User: The target is an AsnC family transcriptional regulator from Pseudomonadota.

Target sequence: MQLKDLDKRDRQILNFLQEDGRLTNAELAEKVSLSPSACLRRVKQLEESGLVSGYHMMLDAKACGLTGAAFVFVTLEGQGRDILARFERAVKEINEIQDCYLLAGEYDYLLRVVYQDAADLERIHHDILTNLPGVVRVNSTLTLRAVKHTTKINM

Starting minibinder sequence: HLAGMSREELREKAGELFYLAEMAKSKDEQQAASDQIYEVSQYLEVKNFEKFALYGFKLGDQFKNGEITEQQFFQKVVDYLAAQ

Modelled complex:
Amino acid sequence: MQLKDLDKRDRQILNFLQEDGRLTNAELAEKVSLSPSACLRRVKQLEESGLVSGYHMMLDAKACGLTGAAFVFVTLEGQGRDILARFERAVKEINEIQDCYLLAGEYDYLLRVVYQDAADLERIHHDILTNLPGVVRVNSTLTLRAVKHTTKINM
Amino acid sequence: HLAGMSREELREKAGELFYLAEMAKSKDEQQAASDQIYEVSQYLEVKNFEKFALYGFKLGDQFKNGEITEQQFFQKVVDYLAAQ
């Protein structure tokens, strides 16, 4: 099933399940005006299509004691495939780094780092970020508050 | 006409409908077959429809993968319904 093959009911299913992945099939079927059988079959087909990357419980970062986030611009010593691969492998093992993007332009990578407080951020900077393979410069920008953070793709 | 069918006939009909839904060429055909599967399951008083439907989907996957024949697919649906 390709993106172009989605009908209105398929799109509604994806939107509802992105809001609440624990909806029962009966609840979902009612919301999208399908029989339980038809709804269950459509969900199975959507899951098998490759459009659904997974189901995940979402935790509230503040409730978990992660009160801050910083965006970190990274410059590496070079652009060789080996240098990029080493850096990327190291980043994947670091839980405090929630996002990592290869950039086009002045900097090489953008990271999003979460932390508990100012002392924790200092620890992350000194013990983790400056020790990443190939790093020559780190430019961190603190966020004051999260205004919007969503994983939803409106279908 | 479901109201006039025996339980054995309903079980065979369920197998046919599952096959049709798995092999449907359009969403309209698939939905129509799926709606009839649900209706037949109500006449058969299926205790756990979701479990039954998921078993049917598994059989459909096995058929498409060449693990079972069409005749095995029909018989496994009938056997499942007869055993509950």

Reply: All structures and binding outcomes here are predictions, with no affinity measurements behind them.

User: What do Phe49→Tyr and Phe57→Ile do in the binder's third helix?

Reply: Together they are predicted to weaken binding. In the parent sequence, Phe49 rests on target Ser37, and Phe57 covers target Leu40, Arg41 and Lys44. The variant has no reliable modelled placement, so the cost could come from the added hydroxyl, the lost ring or both.

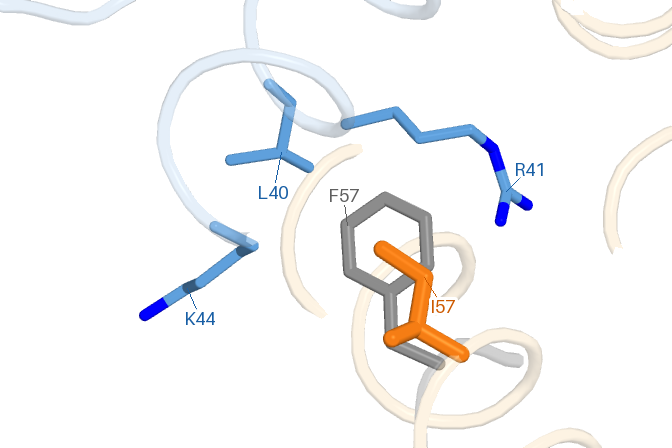
Phe57→Ile, with the old side chain gray, the new one orange, and target Leu40, Arg41 and Lys44 blue. These views use one predicted model apiece and draw its polar contacts as dashes; the discussion ignores those that don't recur across predictions.

User: What about Thr69→Ser, in a binder loop?

Reply: Predicted binding is essentially unchanged. Neither side chain keeps in contact with the target, and the parent sequence retains Thr69.

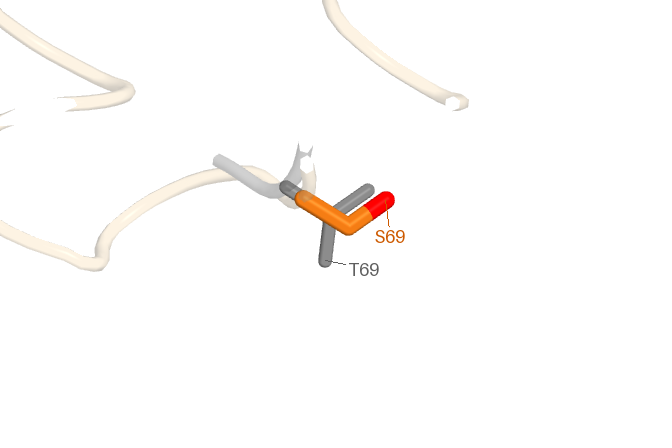
Thr69→Ser, with no target residue near enough to draw.

User: And Glu22→Tyr, in the first helix?

Reply: This change is predicted to weaken binding. Glu22 forms a salt bridge with target Arg41, which neutral tyrosine cannot do. That is a plausible cause, though the variant's own position on the target is uncertain.

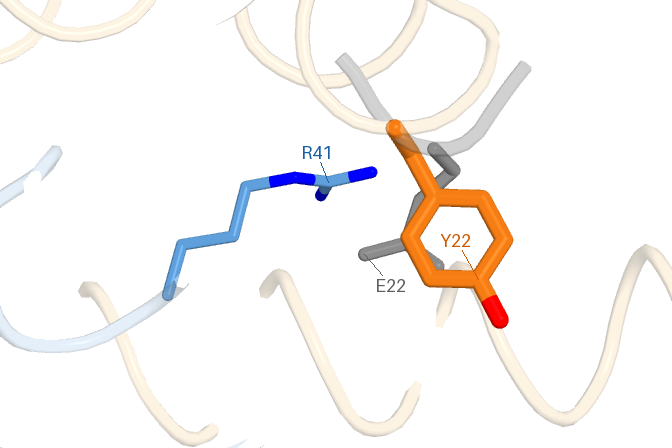
Glu22→Tyr beside target Arg41.

User: How does Ala53→Leu fare with Phe74→Lys?

Reply: The pair is predicted to strengthen binding greatly, and this variant becomes the parent sequence. In the third helix, Ala53 only grazes target Leu40, whereas leucine lies against both Leu40 and Ser37. Binder Leu54 also gains contact with target Lys44, which loses its salt bridge to binder Asp61. Position 74, in the fourth helix, has no lasting target contact either way, so fuller packing at 53 is the likelier explanation, though it is not isolated.

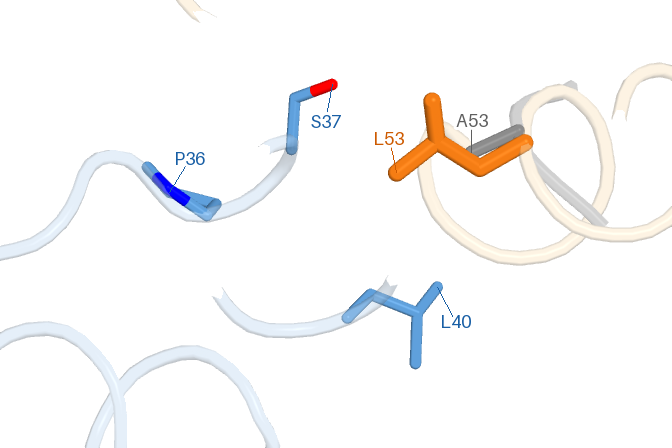
Ala53→Leu with target Pro36, Ser37 and Leu40.

User: What follows from Ser34→Ala and Glu50→Asp?

Reply: They are predicted to weaken binding. In the second helix, Ala34 keeps the backbone hydrogen bond to target Ser37 and the packing on Ser37 and Ala38, but lacks the hydroxyl that bonds to target Arg41. Asp50, in the third helix, still meets target Leu40. The lost hydrogen bond may be the cost, despite a new salt bridge between binder Lys27 and target Asp7.

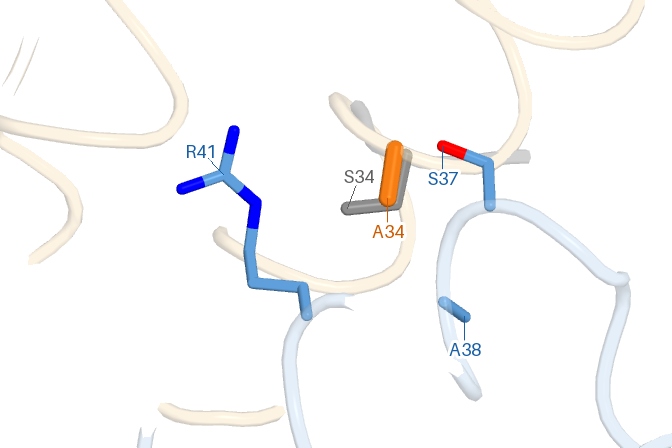
Ser34→Ala with target Ser37, Ala38 and Arg41.

User: What about Ala21→Tyr with Asp35→Ser?

Reply: Binding is predicted to weaken sharply. In the parent sequence, Ala21 of the first helix brushes target Arg41, and Asp35 of the second hydrogen-bonds to target Ser35. Tyrosine might crowd the arginine, or the shorter serine might miss its partner, but no dependable complex emerges to show which.

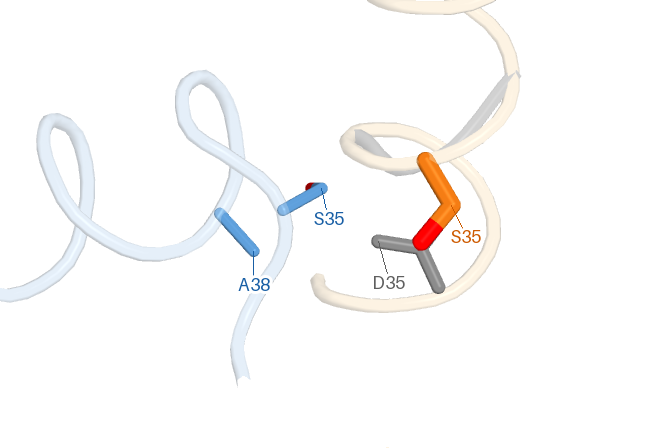
Asp35→Ser, laid onto the parent sequence's pose, with target Ser35 and Ala38.

User: And Phe49→Tyr with Leu53→Ala?

Reply: These changes are predicted to weaken binding greatly. Phe49 and Leu53 both lean on target Ser37, with Leu53 also reaching Leu40, and the variant cannot be placed reliably. Returning to alanine probably gives up that packing, although Tyr49 may share the blame, having also appeared in an earlier unfavorable pair.

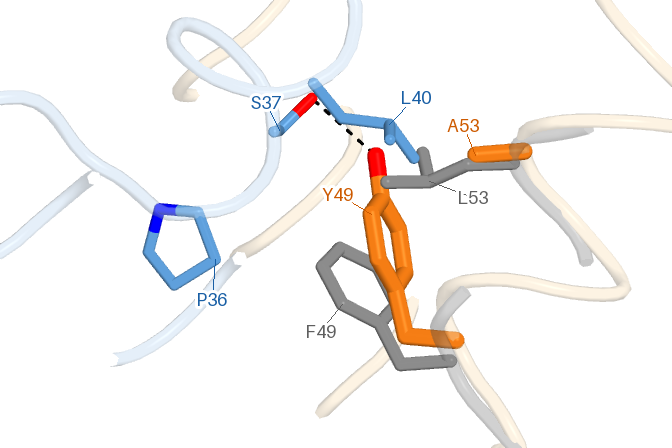
Phe49→Tyr and Leu53→Ala with target Pro36, Ser37 and Leu40.

User: What does Phe49→Leu do alone?

Reply: It is predicted to strengthen binding, and Leu49 joins the parent sequence. The ring's contact with target Ser37 gives way to a light touch on target Pro36. A smaller hydrophobic side chain may fit more easily, but the contacts do not explain the gain.

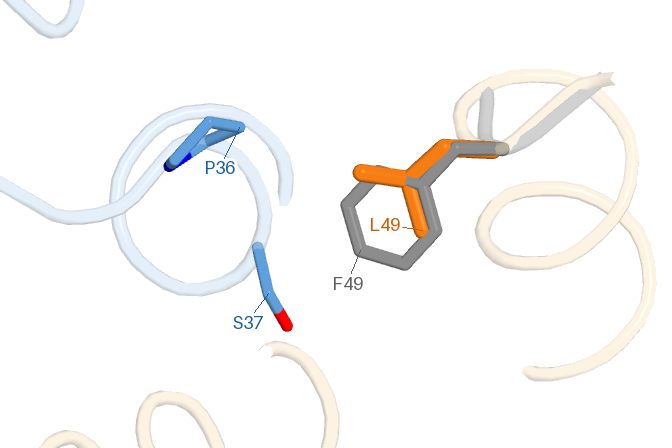
Phe49→Leu beside target Pro36 and Ser37.

User: How about Ser34→Asn?

Reply: Binding is predicted to stay about level, so Ser34 remains. Asparagine loses the backbone hydrogen bond to target Ser37, but still hydrogen-bonds to target Arg41 and now also packs against it, perhaps an even trade.

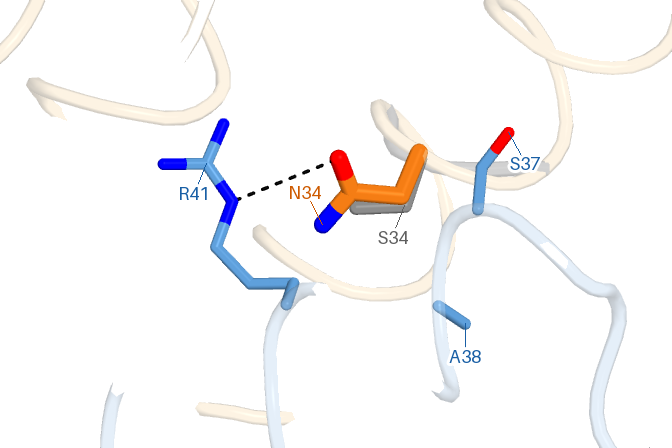
Ser34→Asn with target Ser37, Ala38 and Arg41.

User: What happens with Phe18→Asp and Ala21→Tyr, both in the first helix?

Reply: A large weakening of binding is predicted. Both original residues only skim target Arg41, and the variant has no trustworthy bound arrangement. Both variants containing Tyr21 fare badly, suggesting limited room there, though each carries another change.

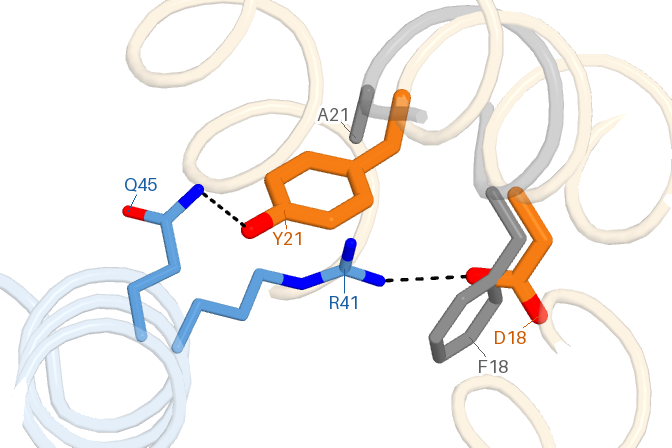
Ala21→Tyr and Phe18→Asp with target Arg41 and Gln45.

User: And Met23→Lys, in the same helix?

Reply: It makes no appreciable difference to predicted binding and is not kept. Neither residue engages the target steadily, which may be why the added charge is tolerated.

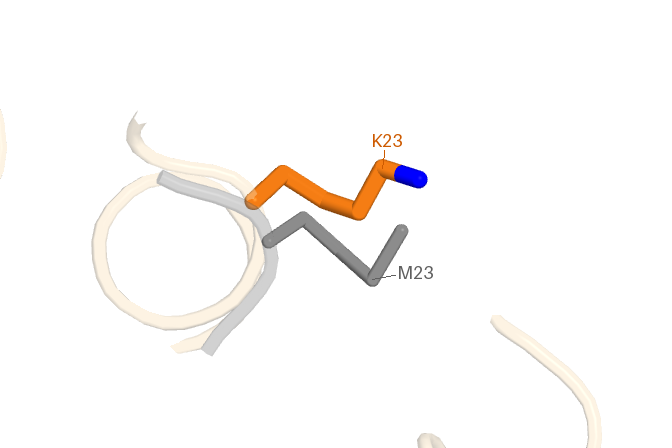
Met23→Lys, with no target residue close enough to show.

User: What about Ser34→Leu with Phe57→Tyr?

Reply: Predicted binding is much the same, and the parent sequence stands. Binder Leu34 replaces the hydrogen bond to target Arg41 with packing. Tyr57 keeps target Leu40 and Arg41, leaves Lys44 and hydrogen-bonds to the Ser37 backbone. Meanwhile, binder Gln30 loses target Arg41 and Gln45, and binder Gln31 loses target Arg42. The gains and losses may cancel.

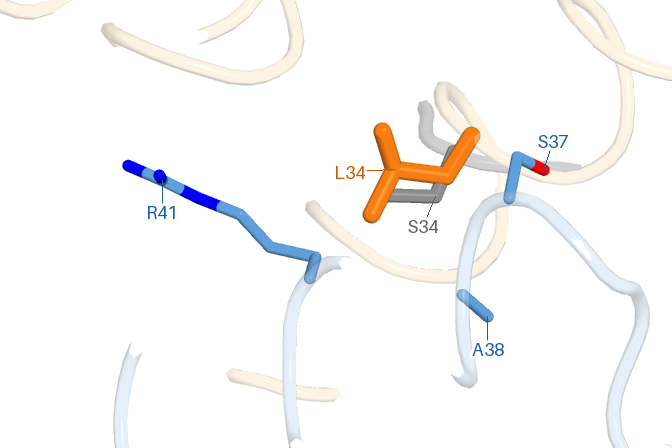
Ser34→Leu with target Ser37, Ala38 and Arg41.

User: How do Asp35→Asn and Leu53→Met fare?

Reply: They are predicted to weaken binding. Asn35 still hydrogen-bonds to target Ser35, and Met53 still lies on target Ser37 and Leu40, but binder Ser34 loses its backbone hydrogen bond to Ser37. The missing charge or methionine's flexibility could matter, though such similar contacts leave the cause unclear.

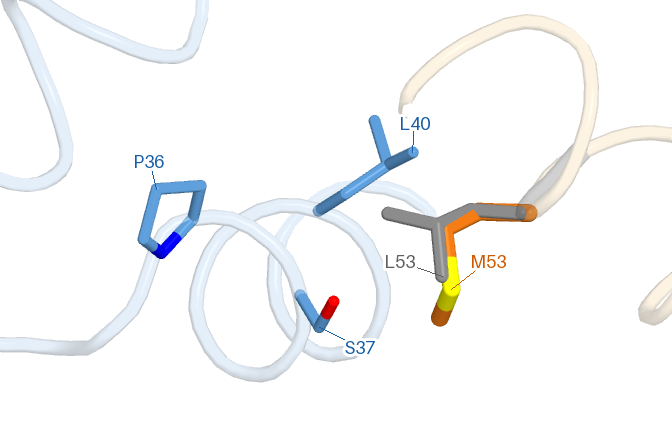
Leu53→Met with target Pro36, Ser37 and Leu40.

User: And Glu50→Ala with Asp61→Ser, in the third helix?

Reply: This variant is predicted to weaken binding severely, and its placement is unresolved. In the parent sequence, Glu50 rests against target Leu40, while Asp61 sits near the similarly charged target Glu48. Removing that repulsion would ordinarily help, so the loss of glutamate's packing is the more natural suspect.

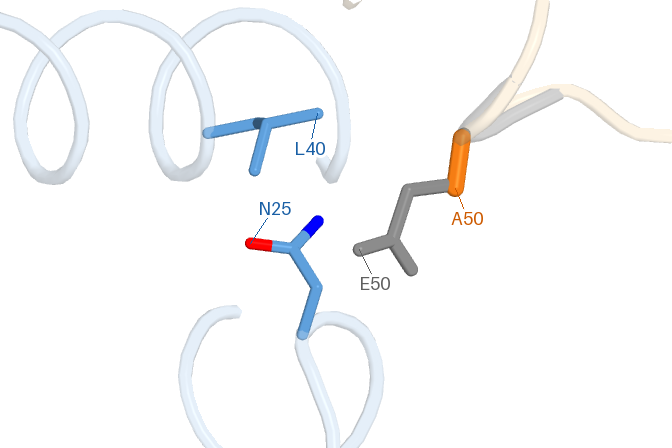
Glu50→Ala, laid onto the parent sequence's pose, with target Asn25 and Leu40.

User: What do Glu22→Arg and Tyr38→Asp do?

Reply: Binding is predicted to weaken. Arg22 loses the salt bridge to target Arg41 and puts a positive charge near it. In the second helix, Asp38 keeps tyrosine's contacts with target Ser35 and Pro36 and adds hydrogen bonds to Ser35 and the Ser37 backbone, while binder Ser34 loses its backbone bond to Ser37. The charge reversal may outweigh the new bonds, consistent with Glu22→Tyr.

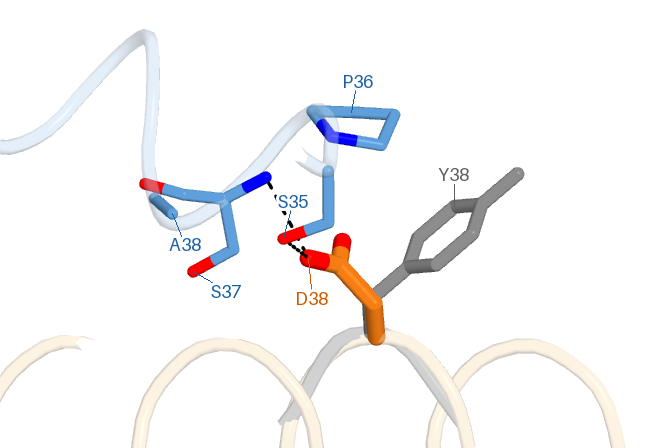
Tyr38→Asp with target Ser35, Pro36, Ser37 and Ala38.

User: What about Ser34→Asp with Leu53→Trp?

Reply: The combination is predicted to weaken binding greatly. Asp34 turns the hydrogen bond with target Arg41 into a salt bridge but drops the backbone bond to target Ser37. Trp53 keeps leucine's packing partners and hydrogen-bonds to Ser37, while binder Leu54 loses target Leu40. The bulky indole may be disturbing neighboring packing.

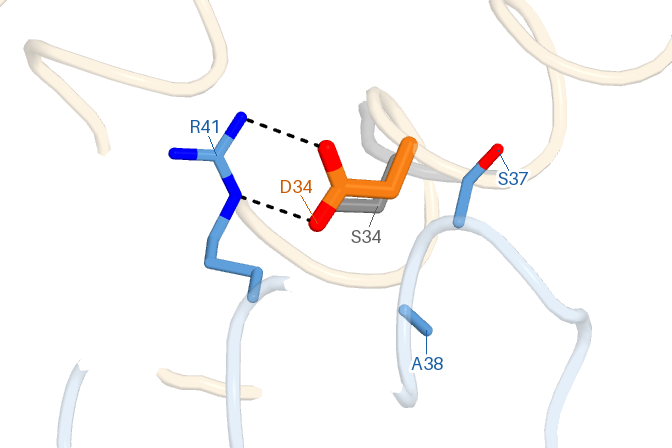
Ser34→Asp with target Ser37, Ala38 and Arg41.

User: And Ser34→Asp with Leu53→Asp?

Reply: This pair is predicted to strengthen binding, and both changes enter the parent sequence. Asp34 again forms a salt bridge with target Arg41. Asp53 gives up target Leu40 but stays against Ser37 and hydrogen-bonds to it, while binder Phe57 loses target Lys44. Only position 53 differs from the previous variant, so alongside Asp34 the predictions strongly prefer aspartate to tryptophan there.

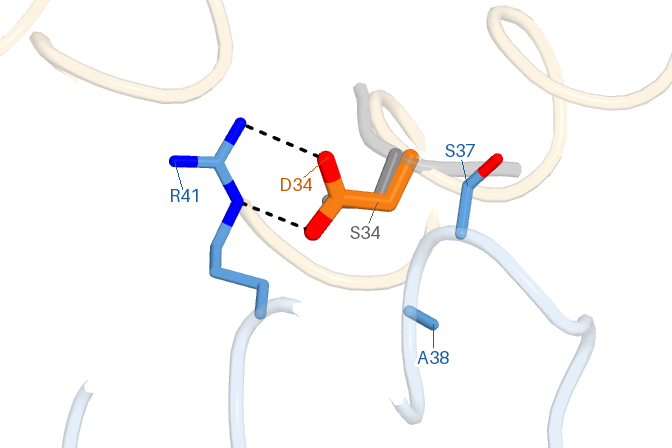
Ser34→Asp beside target Ser37, Ala38 and Arg41.

User: How does Asp34→Ile fare with Tyr38→Ser?

Reply: It is predicted to weaken binding substantially, leaving no credible model of the complex. Isoleucine cannot form the salt bridge with target Arg41, and serine lacks the ring that covers target Ser35 and Pro36. Either loss could contribute.

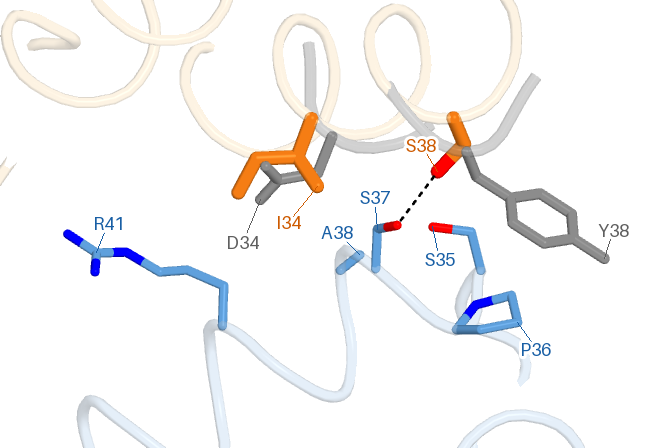
Asp34→Ile and Tyr38→Ser with target Ser35, Pro36, Ser37, Ala38 and Arg41.

User: What about Glu22→Asp with Asp53→Leu?

Reply: Predicted binding holds roughly steady, so the parent sequence stays. Asp22 preserves the salt bridge to target Arg41. Leu53 exchanges the hydrogen bond to target Ser37 for contact with Leu40, and binder Asp34 gains a backbone bond to Ser37. Leucine and aspartate thus look comparable at 53, hinting that Asp34 drives the earlier gain, though no variant isolates it.

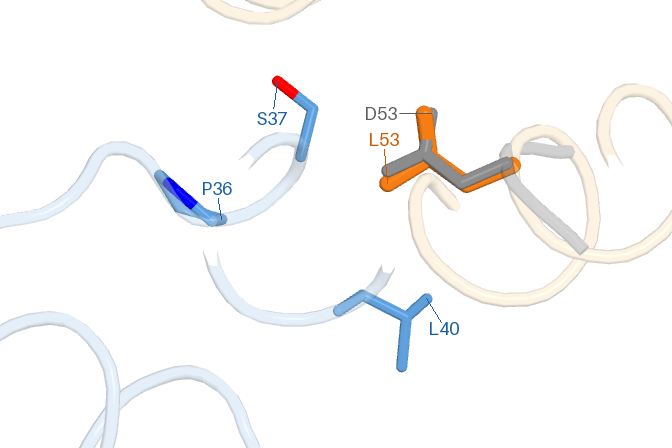
Asp53→Leu with target Pro36, Ser37 and Leu40.

User: Which design comes out best overall?

Reply: The variant carrying Ser34→Asp, Phe49→Leu, Ala53→Asp and Phe74→Lys, which is predicted to bind far more strongly than the start, with a confidently modelled interface.

Its sequence: HLAGMSREELREKAGELFYLAEMAKSKDEQQAADDQIYEVSQYLEVKNLEKFDLYGFKLGDQFKNGEITEQQFKQKVVDYLAAQ

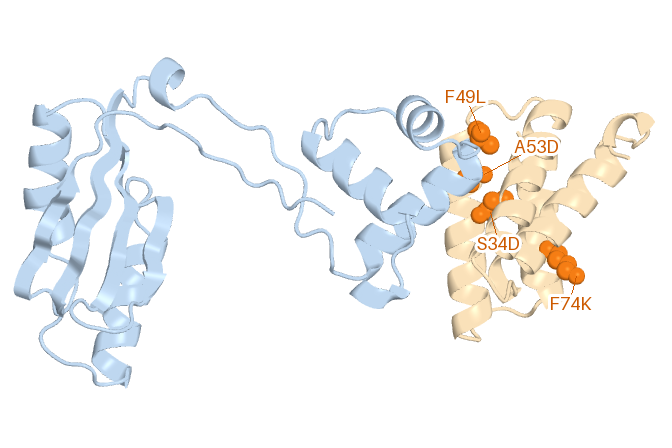
The whole final complex, with the target pale blue, the binder pale orange and side chains that differ from the start as orange spheres.

User: What does this target want from a binder?

Reply: The predictions favor acidic side chains around target Arg41: glutamate or aspartate at binder position 22, and aspartate at 34. Near target Pro36, Ser37 and Leu40, they favor moderate size, with leucine at 49 and either leucine for packing or aspartate for hydrogen bonding at 53.

Paired changes suggest keeping binder Asp35 bonded to target Ser35, Tyr38 over target Ser35 and Pro36, Glu50 against target Leu40, and an aromatic ring at 57 across target Leu40 and Arg41. The modelled interface also has binder Lys27 pairing with target Asp10, Gln30 bonding to target Gln45, and Leu54 covering target Leu40 and Lys44, though none of these is varied.

The predictions disfavor removing the negative charge at 22 or putting tryptophan at 53 and, less certainly, tyrosine at 21 or 49 and alanine at 34, 50 or 53.